Target, a DUF1499 domain-containing protein from Gammaproteobacteria: MTWPLLRACLIVLLSCAATKTMADERLKPCPESPNCVSSLASGDEHRIAPMSYGGDRATARLRLLAVLSQFENTEIIEDTERYLRVTVTSAVLRFIDDVTFFFDDEKALIQMRSASRSGYYDFGANRRRLEGIRQLYEQQ

Starting minibinder, 72 residues: VKEITPEDIYFDIVKLFSVILGESGLSEETKKKVAKKLKEILKNHLEKLKRDGKGDLRQFIKDLIKIFAEYQ

Predicted complex (target, then binder):
Amino acid sequence: MTWPLLRACLIVLLSCAATKTMADERLKPCPESPNCVSSLASGDEHRIAPMSYGGDRATARLRLLAVLSQFENTEIIEDTERYLRVTVTSAVLRFIDDVTFFFDDEKALIQMRSASRSGYYDFGANRRRLEGIRQLYEQQ
Amino acid sequence: VKEITPEDIYFDIVKLFSVILGESGLSEETKKKVAKKLKEILKNHLEKLKRDGKGDLRQFIKDLIKIFAEYQ
Repeated sequence: MTWPLLRACLIVLLSCAATKTMADERLKPCPESPNCVSSLASGDEHRIAPMSYGGDRATARLRLLAVLSQFENTEIIEDTERYLRVTVTSAVLRFIDDVTFFFDDEKALIQMRSASRSGYYDFGANRRRLEGIRQLYEQQ
Repeated sequence: VKEITPEDIYFDIVKLFSVILGESGLSEETKKKVAKKLKEILKNHLEKLKRDGKGDLRQFIKDLIKIFAEYQ
């Protein structure tokens, strides 16, 4: 009797972990600090336009991966059908920014977020990064 | 291997000061004022670097430290 209950508890914990992972693939809100931009944010300080895609999601995803490969200090840490998550590491002191893309098929939009892990102000770095990615993505 | 540029150094140093600003306990209004001044110092030093082909990292750090001294 005790072993079946232990297995059931473990299955529930693993299911909660899987559910948390799926919830994390939706873009997190920006904090109040001015070092985060998101296409889902409402305030001008944090708001950035999403990217549009024509054709299918798989083609759009490969195009975005090709764009991201042009950036030296970028590491892909999650790559699923609907999400791309990368870290961007600064050259000397190795500060980390998190960049997330969500492929919203219903709207044919790539929702996106770029945020610094530390600090108060990012000197426009997160916005410049996403606008640079948009520029390369849309030129193709 | 990517070469580290003087610009990379300037950006990383000002990010360090932004971390200090975040930990400072200053009001949000004061943090915004300090952040604006840090941005102006970065801009001026990047323009000098572009114009002169080299920078003055010691003076850059001194300029950043002076901003925090004004608000202590």

The site consisted mainly of two stretches of the target, S90 to F95 and the loop from S118 to F123. Binder helix 1 ran across both, while helix 2 met the target's aromatic residues Y120, Y121 and F123. All structures and outcomes described here were computed, and binding was never measured. Each mutant was compared with the parent sequence, meaning the best design up to that point. All substitutions were in the binder.

## Mutant 1

F11M with L21M, both in helix 1, reduced predicted binding. M11 only grazed target F123 and R128, and M21 lay against target Y120 as leucine had. Binder L16 lost contact with target F95. Flexible methionine may have fitted less snugly, although the contacts did not show which substitution mattered.

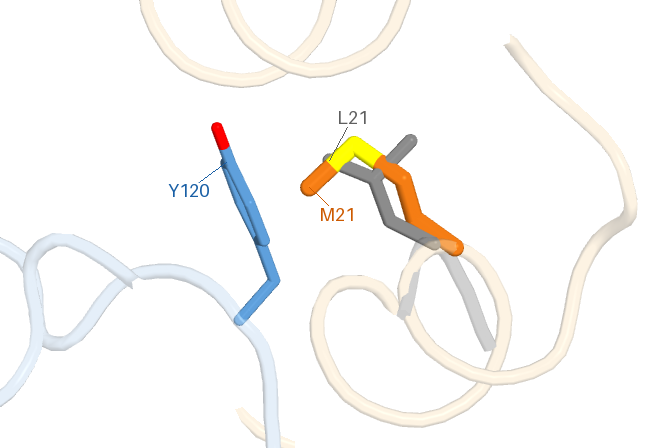
L21M beside target Y120, with the old side chain in gray, the new one in orange and the target in blue. Throughout, dashed lines are the polar contacts of just the one model drawn; a bond that most other predictions lack is treated as absent in the text.

## Mutant 2

D12L and K31E were predicted to be severely damaging, and the mutant could not be placed reliably on the target. In helix 1, D12 had hydrogen-bonded to target S90 and the backbone of V92 and L93, which a leucine side chain cannot do. K31E also reversed a charge beside target Y120, so either could have contributed.

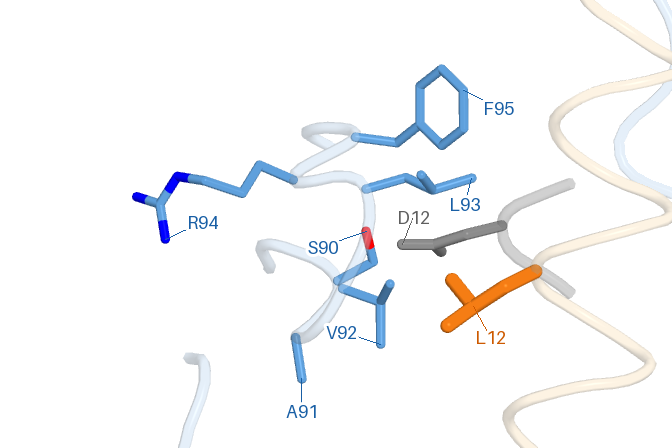
D12L with target residues S90 to F95.

## Mutant 3

The combination of D12E, E28L and K39Q underperformed in silico. E12 kept the aspartate's hydrogen bonds and added one to the target A91 backbone, but binder D8 and L16 lost touch with target A91 and F95. The longer side chain may have displaced helix 1. In helix 2, L28 exchanged a hydrogen bond to target Y120 for nonpolar contact, while Q39 kept the lysine's partners.

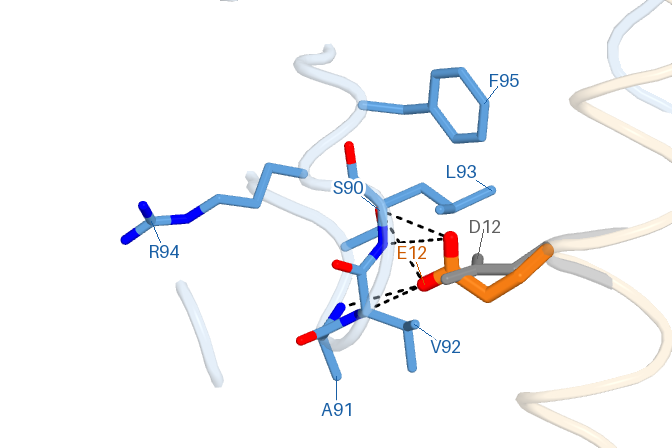
D12E with target S90 to F95, the old binder superimposed on the new pose.

## Mutant 4

Predicted binding fell with F11Q and K31R. Glutamine gave up the phenylalanine's faint contact with target R128, while arginine rested on target Y120 as lysine had. Such small differences did not readily explain the result.

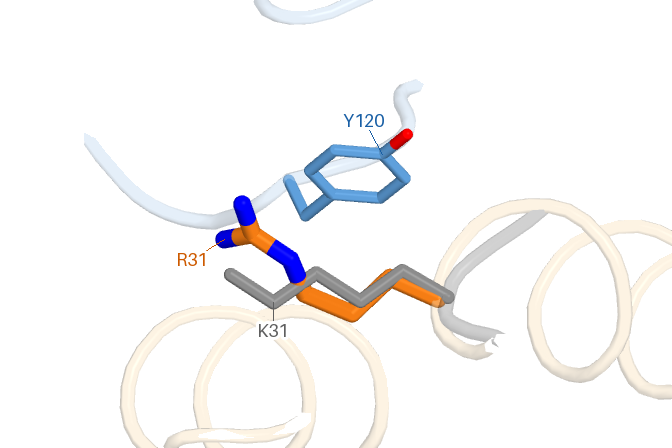
K31R beside target Y120.

## Mutant 5

L16F, E28L and K32V were predicted to destabilize the complex greatly. L16 had sat against target F95, whereas the bulkier F16 only brushed L93 and F95, suggesting a poor fit. L28 again removed the hydrogen bond to target Y120, and V32 remained marginal. A new contact between binder F11 and target R128 did not compensate.

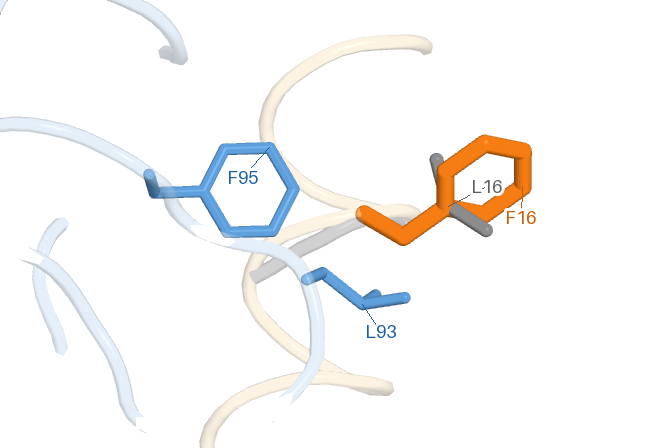
L16F with target L93 and F95.

## Mutant 6

With D8I and V14K, both in helix 1, predicted binding dropped sharply and no dependable binding mode emerged. D8 had contacted target A91, and V14 had lain against target F123. A long, charged lysine probably suited that nonpolar ring poorly, although its effect was not separated from that of D8I.

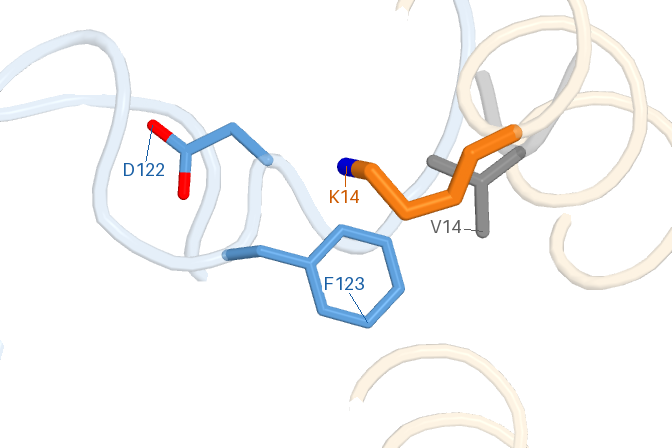
V14K with target D122 and F123.

## Mutant 7

K15W with S18W underperformed by a wide margin in silico. Both tryptophans made new contacts, with W15 reaching target S90, D97 and the S118 backbone. However, W18 lacked the serine's side-chain hydrogen bonds to the backbone of target Y120 and Y121, and binder V14, L38 and L42 all lost contact with target F123. The large rings appeared to crowd out existing packing.

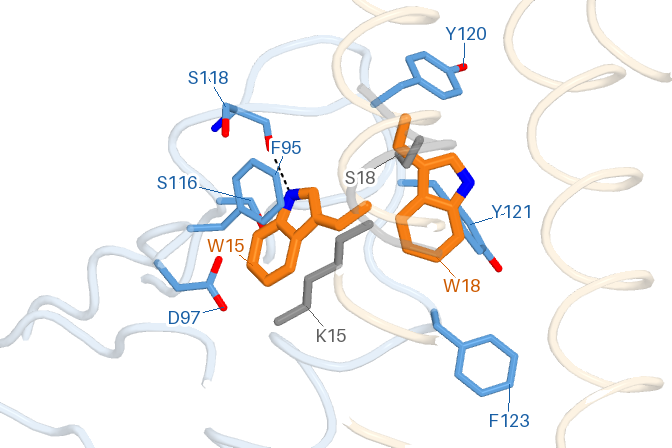
S18W and K15W with target F95, D97, S116, S118, Y120, Y121 and F123.

## Mutant 8

D12N and K15E strongly reduced predicted binding. N12 still hydrogen-bonded to target S90 and the L93 backbone, but no longer to V92, plausibly because an amide replaced one accepting oxygen with a donor. E15 stayed on target F95, where its negative charge may have been unfavorable near target D97.

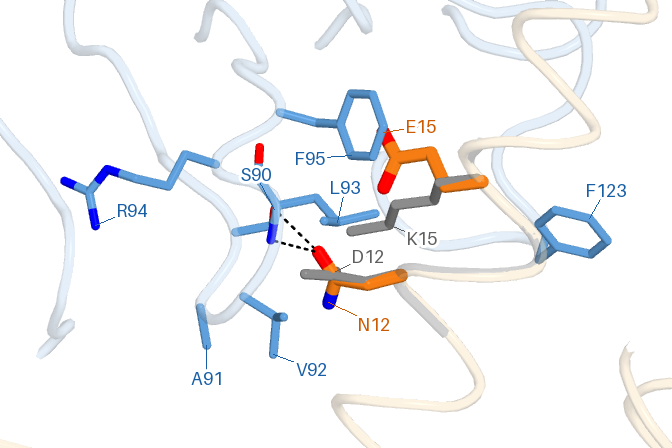
D12N and K15E with target S90 to F95 and F123, the old binder superimposed on the new pose.

## Mutant 9

V14A together with K32R improved predicted binding. In helix 2, K32 had only skimmed target Y120. R32 lay against that ring, formed a salt bridge with target E45 and hydrogen-bonded to the backbone of target E32, interactions well suited to its long guanidinium-tipped side chain. A14 retained contact with target F123 using less bulk. The arginine offered the more visible explanation, but neither substitution was tested alone. This mutant became the parent sequence.

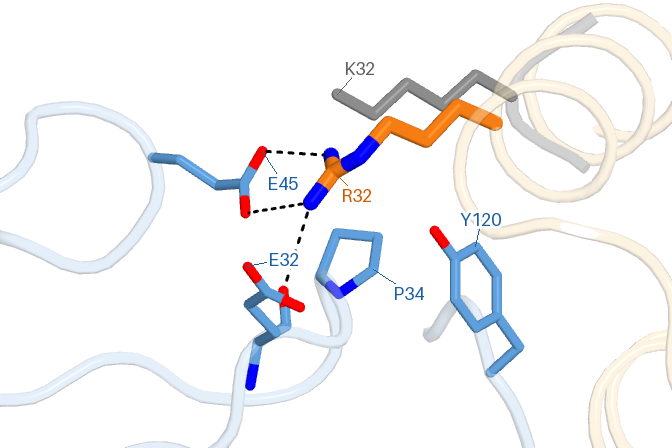
K32R with target E32, P34, E45 and Y120.

## Mutant 10

K2H and L38M left predicted binding essentially unchanged. Near the binder's N-terminus, H2 hydrogen-bonded to target E72 in place of the lysine's contact with N73. In helix 2, M38 preserved a nonpolar contact with target F123. Neither substitution was carried forward.

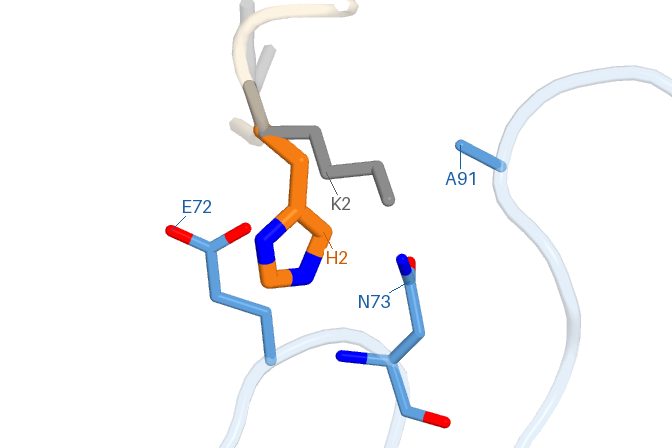
K2H with target E72, N73 and A91.

## Mutant 11

A14M, V19I and K31A were predicted to be highly damaging. I19 kept target F95 but lost the valine's contacts with S118 and G119, and A31 shifted from target Y120 to Y121. M14 still touched target F123. Binder S18 lost its main-chain hydrogen bond to target Y120, and binder R32 its bond to the target E32 backbone. Added bulk on helix 1 may have shifted the loop contacts, a cost not offset by a new salt bridge from binder K15 to target D97.

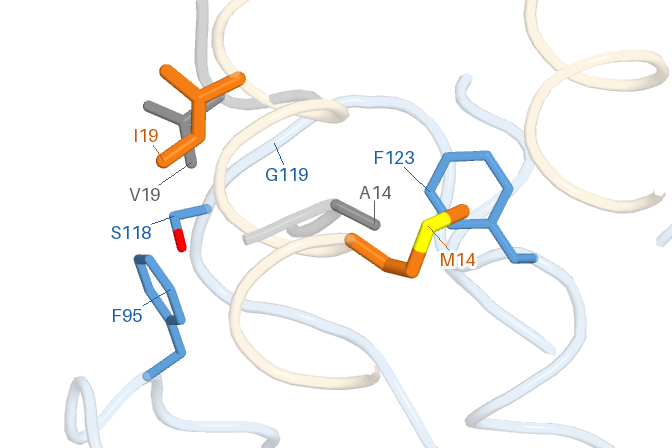
V19I and A14M with target F95, S118, G119 and F123.

## Mutant 12

F11M, E47K and G55P were predicted to be tolerated, without a gain, and the parent sequence was retained. M11 settled against target F123, while binder positions 47 and 55 stayed clear of the target. This pointed to L21M as the likelier liability in mutant 1, although the backgrounds differed.

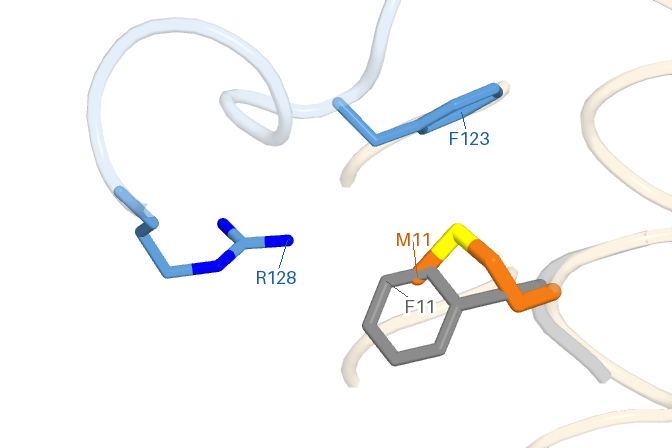
F11M with target F123 and R128.

## Mutant 13

Predicted binding was much reduced by K31E and R32H. The shorter, largely neutral histidine lost the arginine's links to target E45 and E32 and scarcely reached Y120. E31 remained on target Y120, but binder E28 lost its hydrogen bond there. These losses were consistent with a need for reach and positive charge at position 32.

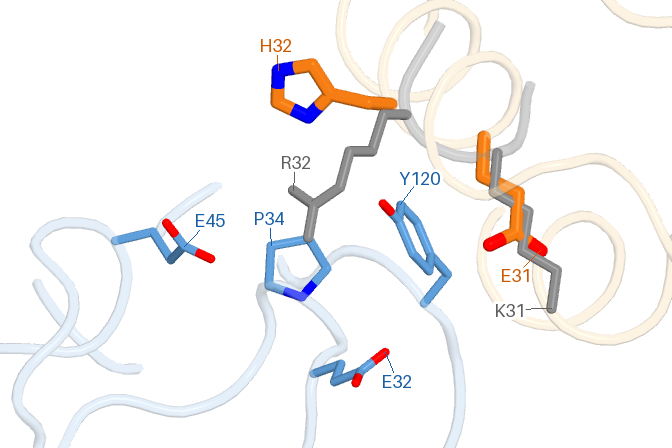
R32H and K31E with target E32, P34, E45 and Y120.

## Mutant 14

A14T with L21M was predicted to destabilize the complex substantially. T14 and M21 kept their respective target partners, F123 and Y120. However, binder S18 lost its main-chain bond to target Y120, binder A35 left that ring, and binder R32 released the target E32 backbone. Modest changes in shape seemed enough to disturb the fit around this loop.

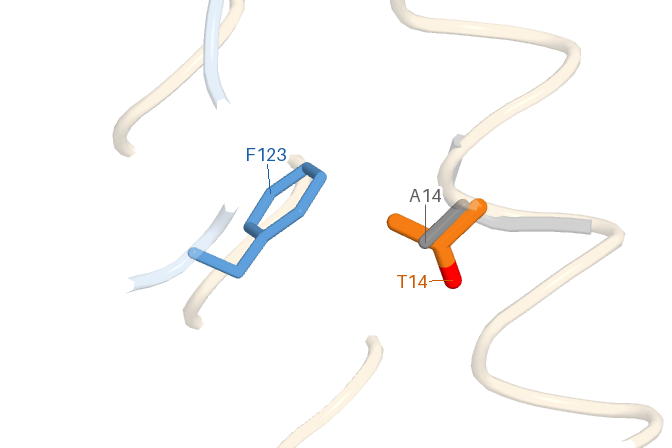
A14T beside target F123.

## Mutant 15

K15Q, K31W and L42R fell far short of the parent sequence in silico. Each kept its target contact, and Q15 added a hydrogen bond to the target S118 backbone. Binder S18 nevertheless lost its main-chain bond to target Y120 and its contact with F123, and binder L21 left Y120. The bulky W31 may have crowded the tyrosine, while R42 placed a charge against the nonpolar target F123.

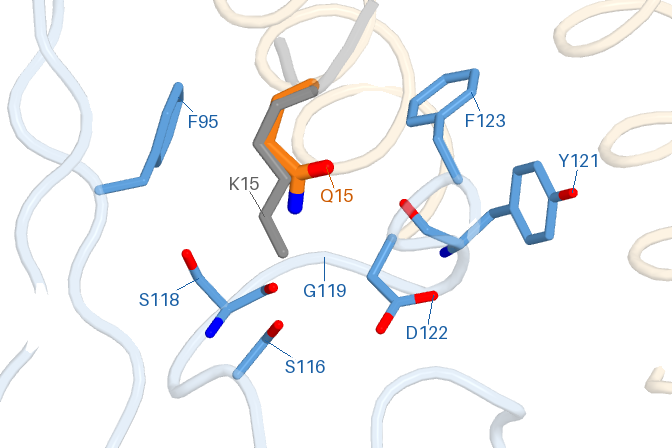
K15Q with target F95, S116, S118, G119 and Y121 to F123.

## Mutant 16

A14E and L21F were predicted to be very damaging, leaving the binder's position on the target unresolved. The substitutions introduced a carboxylate where alanine had met target F123 and a larger ring where leucine had met Y120. Both charged residues tried at position 14 thus coincided with an uncertain complex, though each had a companion substitution.

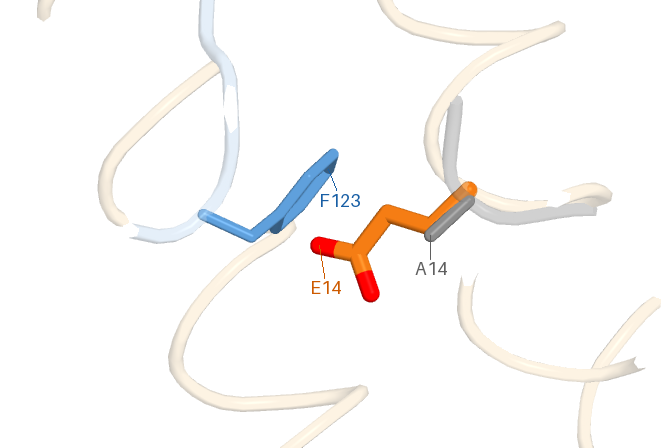
A14E beside target F123, the mutant superimposed on the earlier design's pose.

## Mutant 17

A large loss of predicted binding followed I4L, S18V and K31F. V18 touched target G119, Y120, Y121 and F123 but made none of the serine's hydrogen bonds. L4 moved from target V92 to A91, and F31 spread across Y120 and Y121. Binder V19 and L21 lost their contacts with the target loop. As with S18W, nonpolar contact appeared a poor replacement for the hydroxyl.

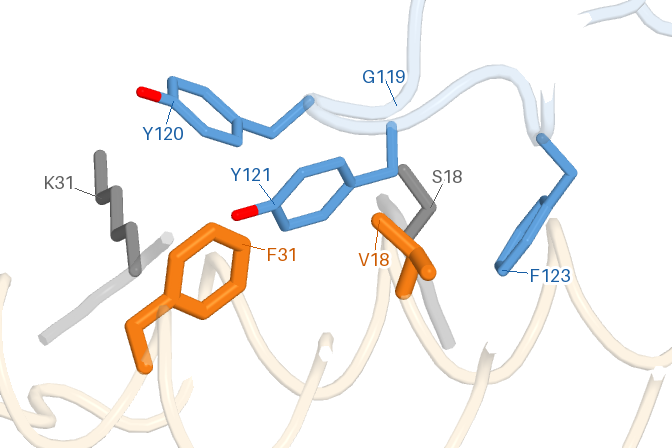
S18V and K31F with target G119, Y120, Y121 and F123.

## Mutant 18

V1Q, K15L and I41V were predicted to stabilize the complex. K15 had contacted target F95 alone, whereas L15 bridged F95 and F123. Binder F11 also gained target F123 and A125, although binder S18 left F123. Q1 only grazed target E72, and V41 stayed off the interface. A medium-sized hydrophobic residue between two aromatic rings was the likeliest source of the gain, though it was not isolated. All three substitutions entered the parent sequence.

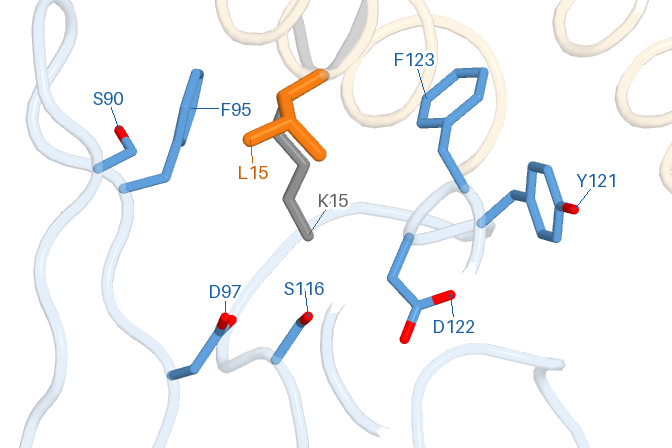
K15L with target S90, F95, D97, S116 and Y121 to F123.

## Mutant 19

K2H with I65T made no appreciable difference to predicted binding. Histidine lay against target E72 as lysine had, and position 65, in binder helix 3, did not engage the target. The parent sequence was kept.

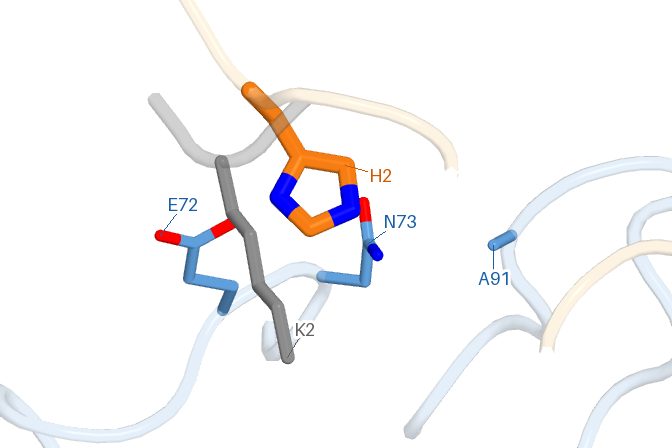
K2H with target E72, N73 and A91.

## Final design and target preferences

The best design was mutant 18, which carried V1Q, V14A, K15L, K32R and I41V. It far outperformed the starting design in silico, and its interface was predicted with confidence.

Final sequence: QKEITPEDIYFDIALLFSVILGESGLSEETKRKVAKKLKEVLKNHLEKLKRDGKGDLRQFIKDLIKIFAEYQ

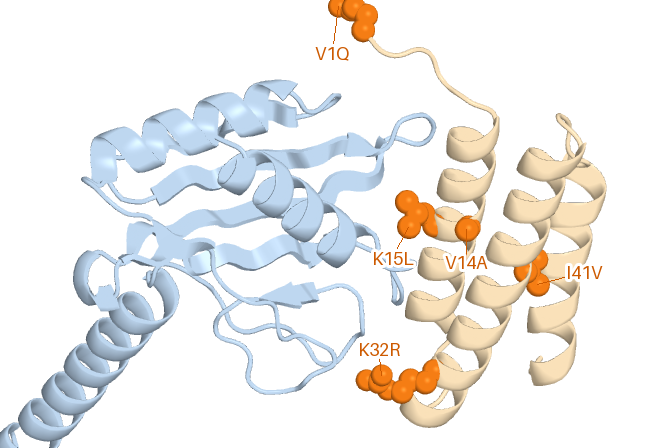
The final complex, with the target in pale blue, the binder in pale orange and side chains differing from the start as orange spheres.

Because substitutions were always made in combination, preferences at single positions remained inferences. The predictions favored two short polar anchors on binder helix 1: aspartate at 12, bonding to target S90 and the V92 and L93 backbone, and serine at 18, bonding to the backbone of target Y120 and Y121. Around target F95 and F123, they favored compact nonpolar side chains, namely alanine at 14, leucine at 15 and 16, and valine at 19, supported by F11, L38 and L42. Target Y120 was best served by binder L21, E28 and K31, together with an arginine at 32 that also reached target E45 and E32.

Binder position 2 tolerated histidine, and positions 11 and 38 tolerated methionine. The predictions argued against replacing either anchor, putting charged or larger residues at 14, shortening R32, or adding aromatic bulk at 15, 16, 18, 21 or 31. New contacts generally did not help when they came at the expense of the existing fit around target Y120 and F123.